# Mutations in a minibinder against a transcriptional regulator

Target, a transcriptional regulator: MASTFEALAEPRRREILDLLRRREHLVGELVTELRLAQPTVSKHLKILRGAGLVEVRHDAQRRWYRLRPQPLTEIDLWLAPYRQLWDTSLDALARHLDVLAAADDSTPPTDAETARSDDDE

Starting binder: NGGKKKKEAKRAEKKAISKVLEKLAKFFETVAFLQYFRVSLNLQSEDFDEEKLESNKEGAAIAAKNKAKAEKLKKMAAQ

Predicted complex (target, then binder):
């Protein structure tokens, strides 16, 4: 799970997976579609292969990269029971940060040049 | 004056909190991608059935919520 999350944290690797979801690709096709240098695409593919998210099929002299979707499905299912806990934890974190700021407040609130407190946070 | 030391300590604490929020934001972006990806795979598989339809509706809603969490965390980290 941890290595799968690391592989997915990079937006370019997510783009590769989305292309491979649609059909298998040669490296040269990925290079063209992503407009990345071939060594960069090859590095991403190596990381994705190491995480078990892509595999290689040989057809004559060509190497076709294709998606292995099972690890992604397993992680999504594993995460499902924890979704409410994350919402509660984020709310608790936000409240804790607000409490720390209030407990630390010896400065008049109207005095600060930082009246930027009304961000959507 | 002593305000400089307190200001430096406060800034370091803000940096540490911001790094945690960025990691959480990346986590929720990844979770949203997983749910979006599963929804997309279901649409491709075509054996349409009522269970997959309901799962896709739920997955799309959850993906949107997790993406919204990631955006909120990014805003908090930039504060």
């Amino acid at each position: 799970m941890a290595s799968t999350f690391e592989a997915l944290a990079e937006p370019r690797r997510r783009e590769i997976l989305d292309l491979l979801r649609r059909r298998e690709h040669l490296v040269g096709e990925l290079v063209t579609e992503l407009r990345l240098a071939q060594p960069t695409v090859s590095k991403h593919l190596k990381i994705l292969r190491g995480a078990g998210l892509v595999e290689v099929r040989h057809d004559a002299q060509r190497r076709w990269y294709r998606l292995r979707p099972q690890p992604l499905t397993e992680i999504d299912l594993w995460l499902a029971p924890y979704r409410q806990l994350w919402d509660t934890s984020l709310d608790a974190l936000a409240r804790h940060l607000d409490v720390l700021a209030a407990a630390d407040d010896s400065t008049p609130p109207t005095d600060a040049e930082t009246a930027r407190s009304d961000d959507d946070e | 004056n002593g305000g400089k030391k307190k200001k430096e300590a406060k800034r370091a604490e803000k940096k540490a909190i911001s790094k945690v929020l960025e990691k959480l934001a990346k986590f929720f972006e990844t979770v949203a991608f997983l749910q979006y990806f599963r929804v997309s795979l279901n649409l491709q598989s075509e054996d349409f059935d009522e269970e997959k339809l309901e799962s896709n509706k739920e997955g799309a809603a959850i993906a949107a919520k997790n993406k919204a969490k990631a955006e909120k965390l990014k805003k908090m980290a930039a504060q």

All structures and binding outcomes reported here were predicted computationally, and none was measured in an assay.

## 1. Positions 27 and 44

Once methionine in place of Phe27 and asparagine in place of Gln44 were introduced into the binder, the predicted interaction weakened. Both positions lie on its first helix, where Phe27 had rested against target Phe5 and Trp86, and Gln44 had hydrogen-bonded to target Arg21. The variant could not be placed reliably, and the two effects were inseparable. The starting binder remained the template, the best design so far.

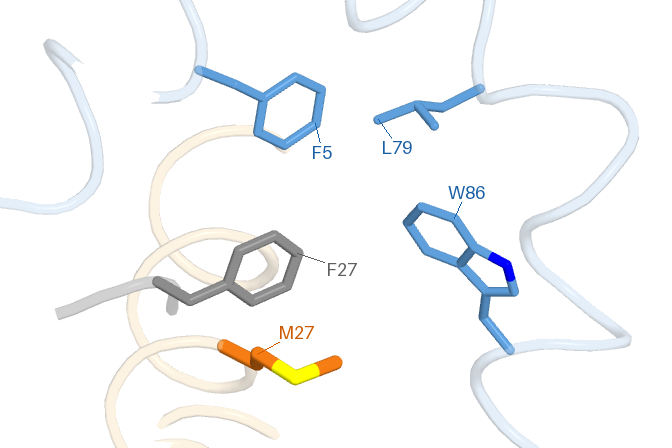
Methionine (orange) in place of binder Phe27 (gray), with target Phe5, Leu79 and Trp86 (blue). Each close-up shows one of several predicted models, with close polar atoms joined by dashes; the text counts only contacts that most of the models share.

## 2. Positions 41 and 75

With phenylalanine in place of Leu41 and arginine in place of Lys75, the binder was predicted to rank below the template. Leu41 had touched target Arg21, while Lys75, on the binder's second helix, had no consistent partner. Crowding at position 41 was plausible, but no dependable structure confirmed it.

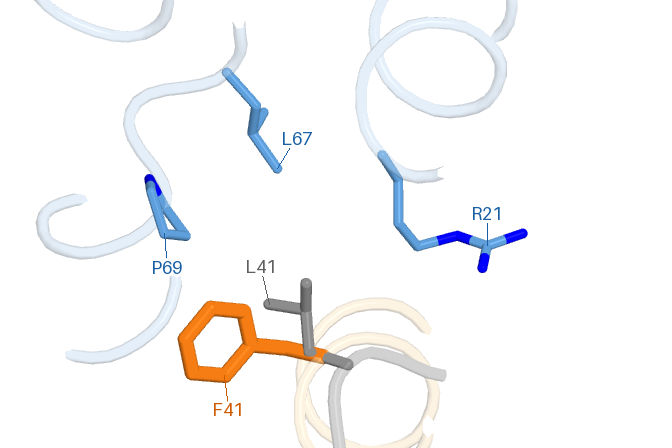
Phenylalanine in place of Leu41, overlaid on the template's pose, with target Arg21, Leu67 and Pro69.

## 3. Position 44

In the variant with only asparagine in place of Gln44, predicted recognition of the target was poorer. Glutamine had hydrogen-bonded to both the backbone and side chain of target Arg21. Asparagine, one methylene shorter, may not have reached as far, although its placement was uncertain.

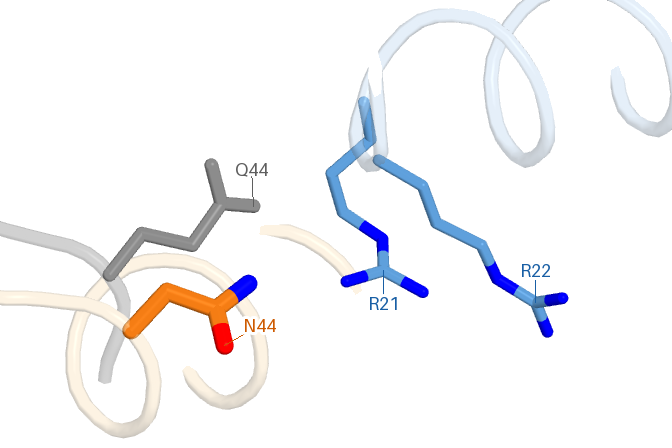
Asparagine in place of Gln44, with target Arg21 and Arg22.

## 4. Position 76

With glutamine in place of Met76, the target was predicted to be engaged about as well as by the template, which was retained. This second-helix methionine had made no persistent target contact, perhaps explaining the tolerance. The variant's orientation was unresolved.

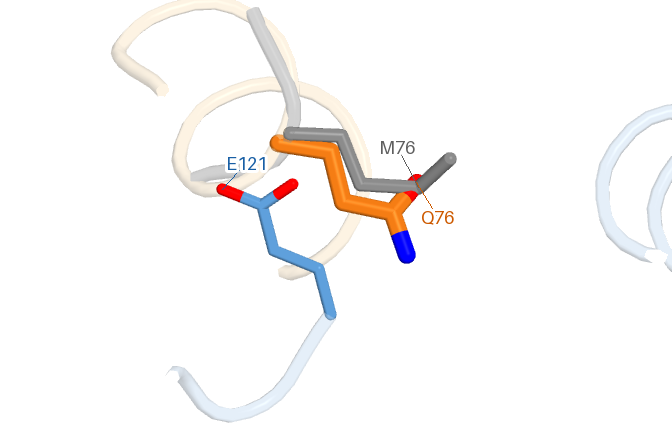
Glutamine in place of Met76, overlaid on the template's pose, with target Glu121.

## 5. Position 76

Given tyrosine in place of Met76, the binder was expected to bind about as strongly, and the template stood. No reliable arrangement emerged, but similar outcomes for an amide and an aromatic ring suggested that the position contributed little in this template.

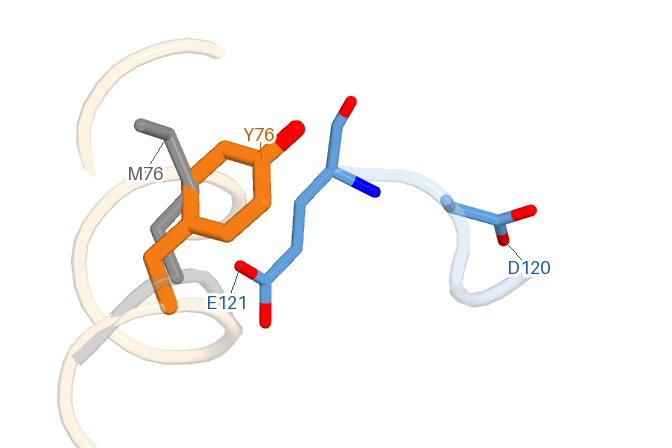
Tyrosine in place of Met76, overlaid on the template's pose, with target Asp120 and Glu121.

## 6. Position 69

Once methionine was introduced in place of Lys69, the predicted interaction strengthened, and the variant became the template. The second-helix lysine had touched target Leu90 and formed a salt bridge with Asp87. Methionine lay against target Leu90, Leu93 and Ala94, a nonpolar patch probably better suited to an uncharged chain. The binder also shifted: its Lys10 lost a salt bridge to target Asp104, while its Lys65 gained one to target Asp91.

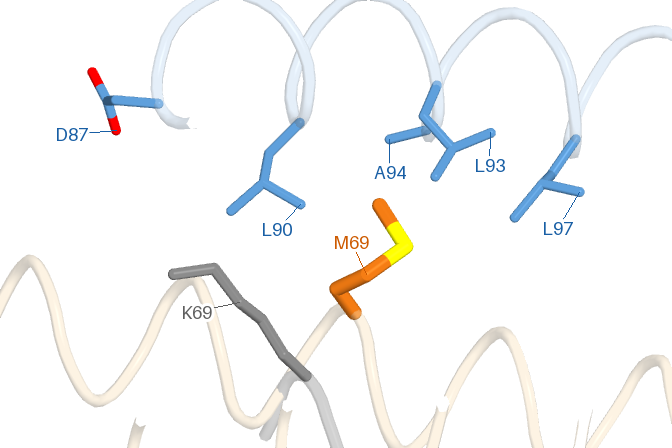
Methionine in place of Lys69, with target Asp87, Leu90, Leu93, Ala94 and Leu97.

## 7. Position 27

With valine in place of Phe27, the binder was predicted to rank far below the template. The complex could not be modelled with confidence, but a short, branched side chain presumably could not replace the ring's contact with target Phe5 and Trp86.

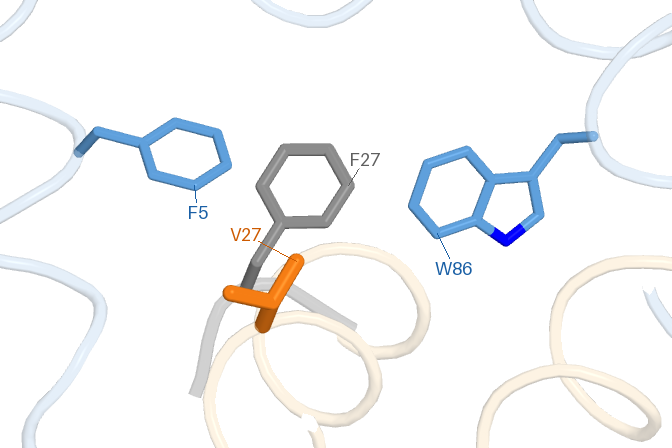
Valine in place of Phe27, with target Phe5 and Trp86.

## 8. Position 27

In the variant with glutamine in place of Phe27, computed recognition was poorer than in the template. Glutamine only grazed target Phe5 and no longer reached Trp86, while binder Gln35 lost a hydrogen bond to target Arg83. Together with the valine result, this suggested that the aromatic patch preferred a large nonpolar ring.

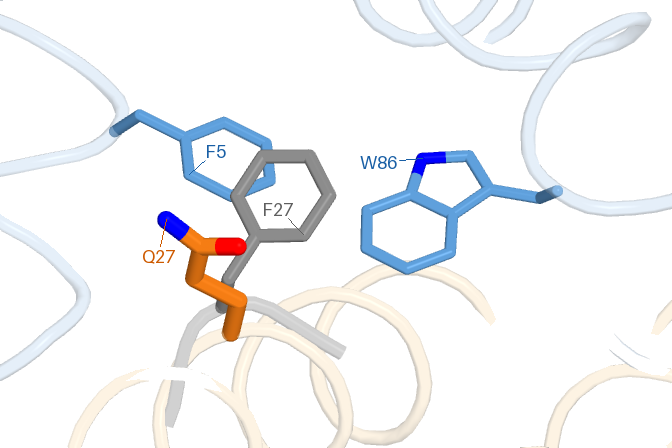
Glutamine in place of Phe27, with target Phe5 and Trp86.

## 9. Position 34

With isoleucine in place of Leu34, the target was predicted to be engaged better, and the mutation was carried forward. This first-helix residue kept its contacts with target Leu8 and Leu72 and added Phe5, Ile75 and Asp76. Because the two side chains are isomers, the gain probably reflected a better shape for this largely hydrophobic site.

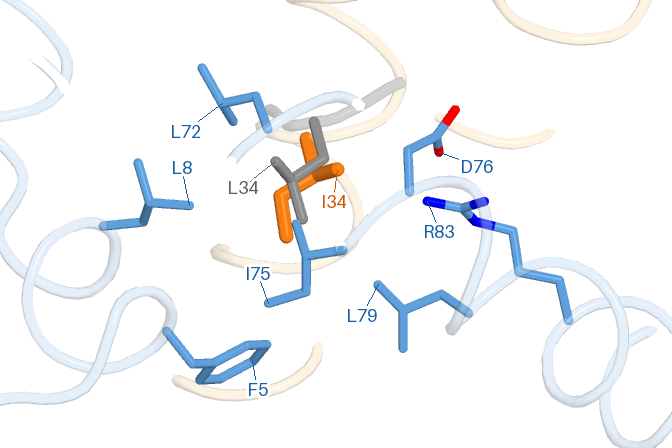
Isoleucine in place of Leu34, with target Phe5, Leu8, Leu72, Ile75 and Asp76.

## 10. Positions 27 and 33

Given methionine in place of Phe27 and tyrosine in place of Phe33, the binder was expected to bind far less strongly. Phe33 had lain against target Leu8, Arg14 and Leu17, where an added hydroxyl might fit poorly. Losing the ring beside target Phe5 and Trp86 could also have been responsible, and no trustworthy structure distinguished these explanations.

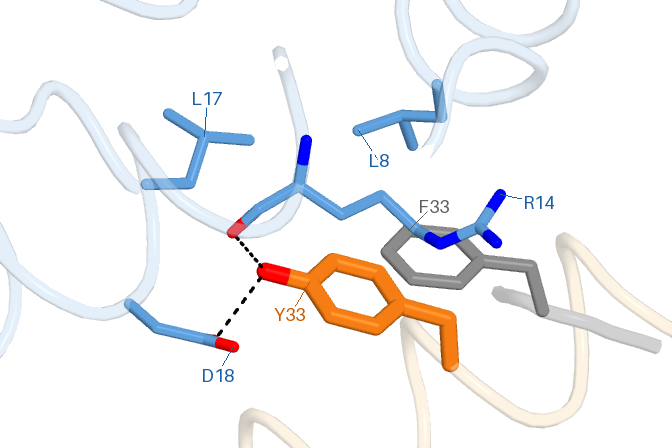
Tyrosine in place of Phe33, with target Leu8, Arg14, Leu17 and Asp18.

## 11. Position 62

Once serine was introduced in place of Ile62, the modelled interaction strengthened, giving a new template. Both residues merely brushed target Arg83 from the second helix, so direct contacts did not explain the gain. The effect may have been indirect: among other gains and losses, binder Asn66 acquired a hydrogen bond to target Trp86.

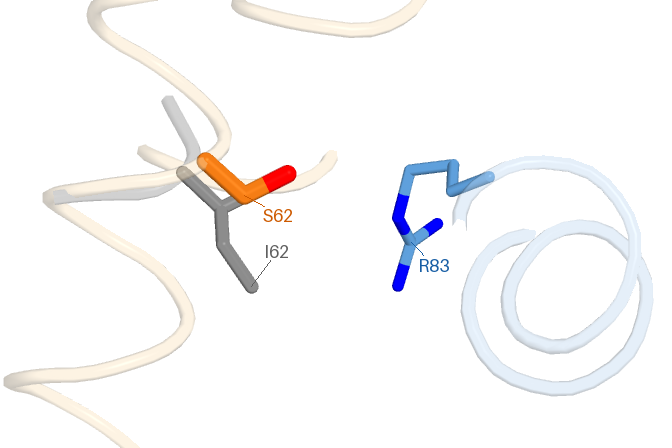
Serine in place of Ile62, with target Arg83.

## 12. Position 41

With tryptophan in place of Leu41, the binder was predicted to rank far below the template. Tryptophan kept the contact with target Arg21 and added Leu67 and Pro69. However, binder Ile34 lost target Leu72, and binder Val31 and Gln35 lost target Arg83. The bulky indole may have disturbed the seating of the first helix.

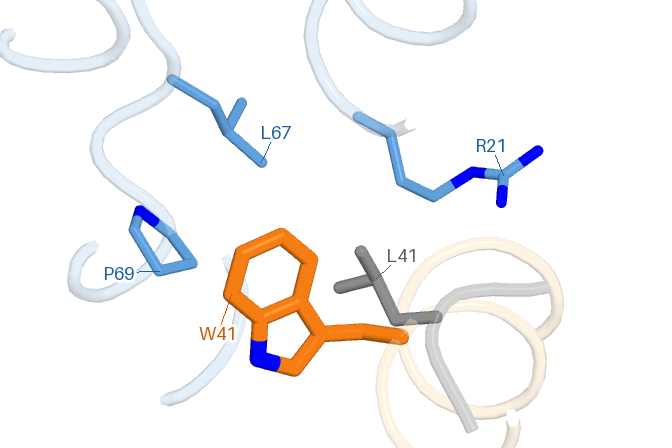
Tryptophan in place of Leu41, with target Arg21, Leu67 and Pro69.

## 13. Positions 38 and 66

In the variant with histidines in place of Arg38 and Asn66, predicted recognition improved, and both entered the template. Binder His38 exchanged a salt bridge to target Asp76 for a hydrogen bond and also met target Thr73 and Leu77. Binder His66 preserved the hydrogen bond to target Trp86 and added contact with target Arg83. Each ring apparently combined polar bonding with packing, but neither could be credited alone.

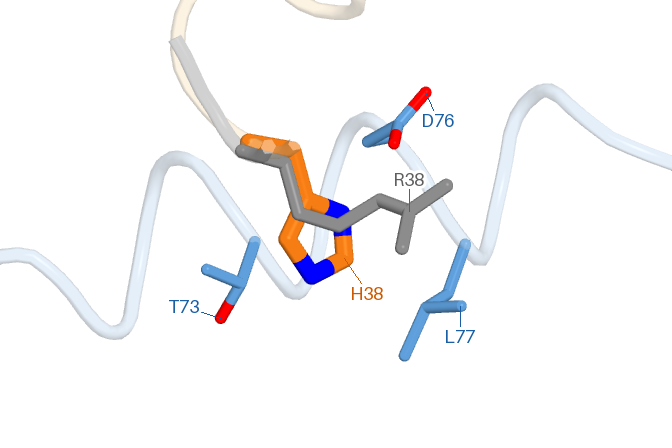
Histidine in place of Arg38, with target Thr73, Asp76 and Leu77.

## 14. Positions 27 and 37

With methionine in place of Phe27 and leucine in place of Phe37, modelled engagement was worse than with the template. Methionine lost target Trp86 and scarcely reached Phe5. Leucine kept target Leu17, Arg21 and Leu72 but lost Asp18 and Leu67. Both replacements seemed to cover less of the target than the original rings, and either could have contributed.

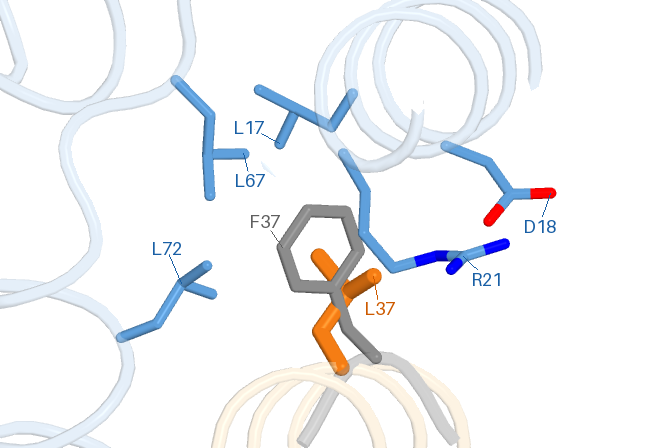
Leucine in place of Phe37, with target Leu17, Asp18, Arg21, Leu67 and Leu72.

## 15. Positions 37 and 41

Given tryptophan in place of Phe37 and glutamine in place of Leu41, the binder was expected to bind far less strongly. Tryptophan gave up target Leu17, Asp18 and Arg21 for Pro69 and Thr73. Glutamine also lost target Arg21, and binder Gln44 no longer hydrogen-bonded to that residue's backbone. Together, the mutations appeared to loosen the hold around this arginine.

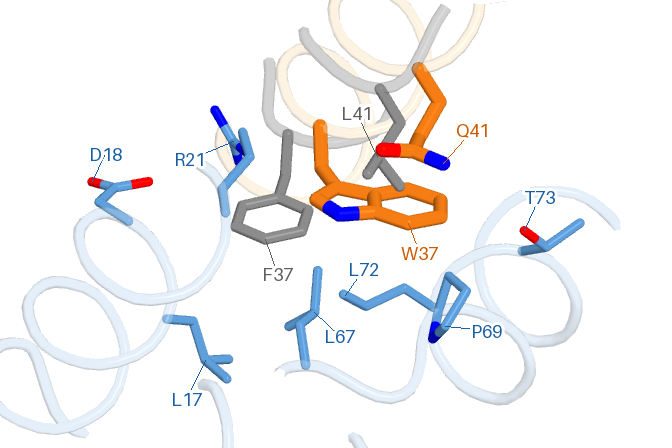
Tryptophan in place of Phe37 and glutamine in place of Leu41, with target Leu17, Asp18, Arg21, Leu67, Pro69, Leu72 and Thr73.

## 16. Position 32

Once leucine was introduced in place of Ala32, the predicted interaction weakened sharply. This first-helix alanine had no regular target partner, and the variant's placement was uncertain, so contacts offered no explanation. A larger side chain may have disrupted the binder's own fold.

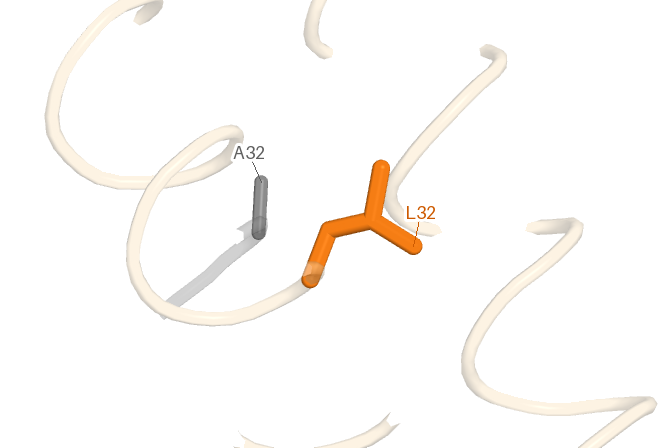
Leucine in place of Ala32, with no target residue close enough to be drawn.

## The best design

The template from step 13 was the best overall and was predicted to rank far above the starting binder. It carried the mutations to Ile34, His38, Ser62, His66 and Met69.

Final binder: NGGKKKKEAKRAEKKAISKVLEKLAKFFETVAFIQYFHVSLNLQSEDFDEEKLESNKEGAASAAKHKAMAEKLKKMAAQ

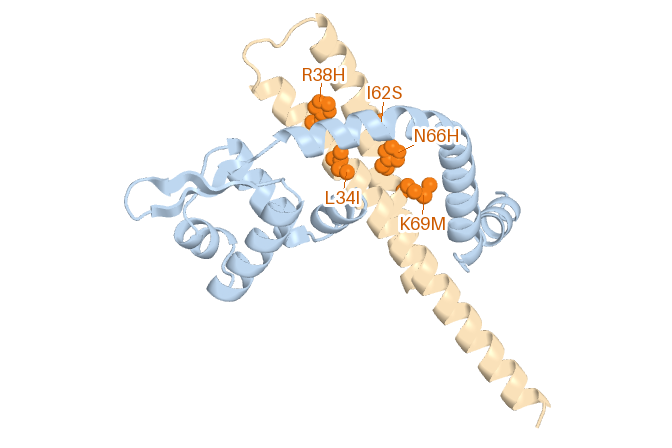
The final complex, with the target in pale blue, the binder in pale orange and side chains differing from the start as orange spheres.

## What the predictions favored

On the binder's first helix, the predictions favored closely fitted hydrophobic side chains: Phe27 against target Phe5 and Trp86, Ile34 against target Phe5, Leu8 and Ile75, and Phe37 against target Leu17, Leu67 and Leu72. Target Arg21 was best served by the binder's medium-sized Leu41 and the long, hydrogen-bonding amide of its Gln44.

On the second helix, they favored nonpolar Met69 against the patch around target Leu90, and a small serine at position 62. Binder His38 and His66 were favored as a pair, hydrogen-bonding to target Asp76 and Trp86, respectively.

The predictions argued against replacing the binder's Phe27 ring, shortening its Gln44, or adding bulk at positions 32 and 41. Mutations of binder Phe33 and Phe37 also fared poorly, although they were examined only alongside others.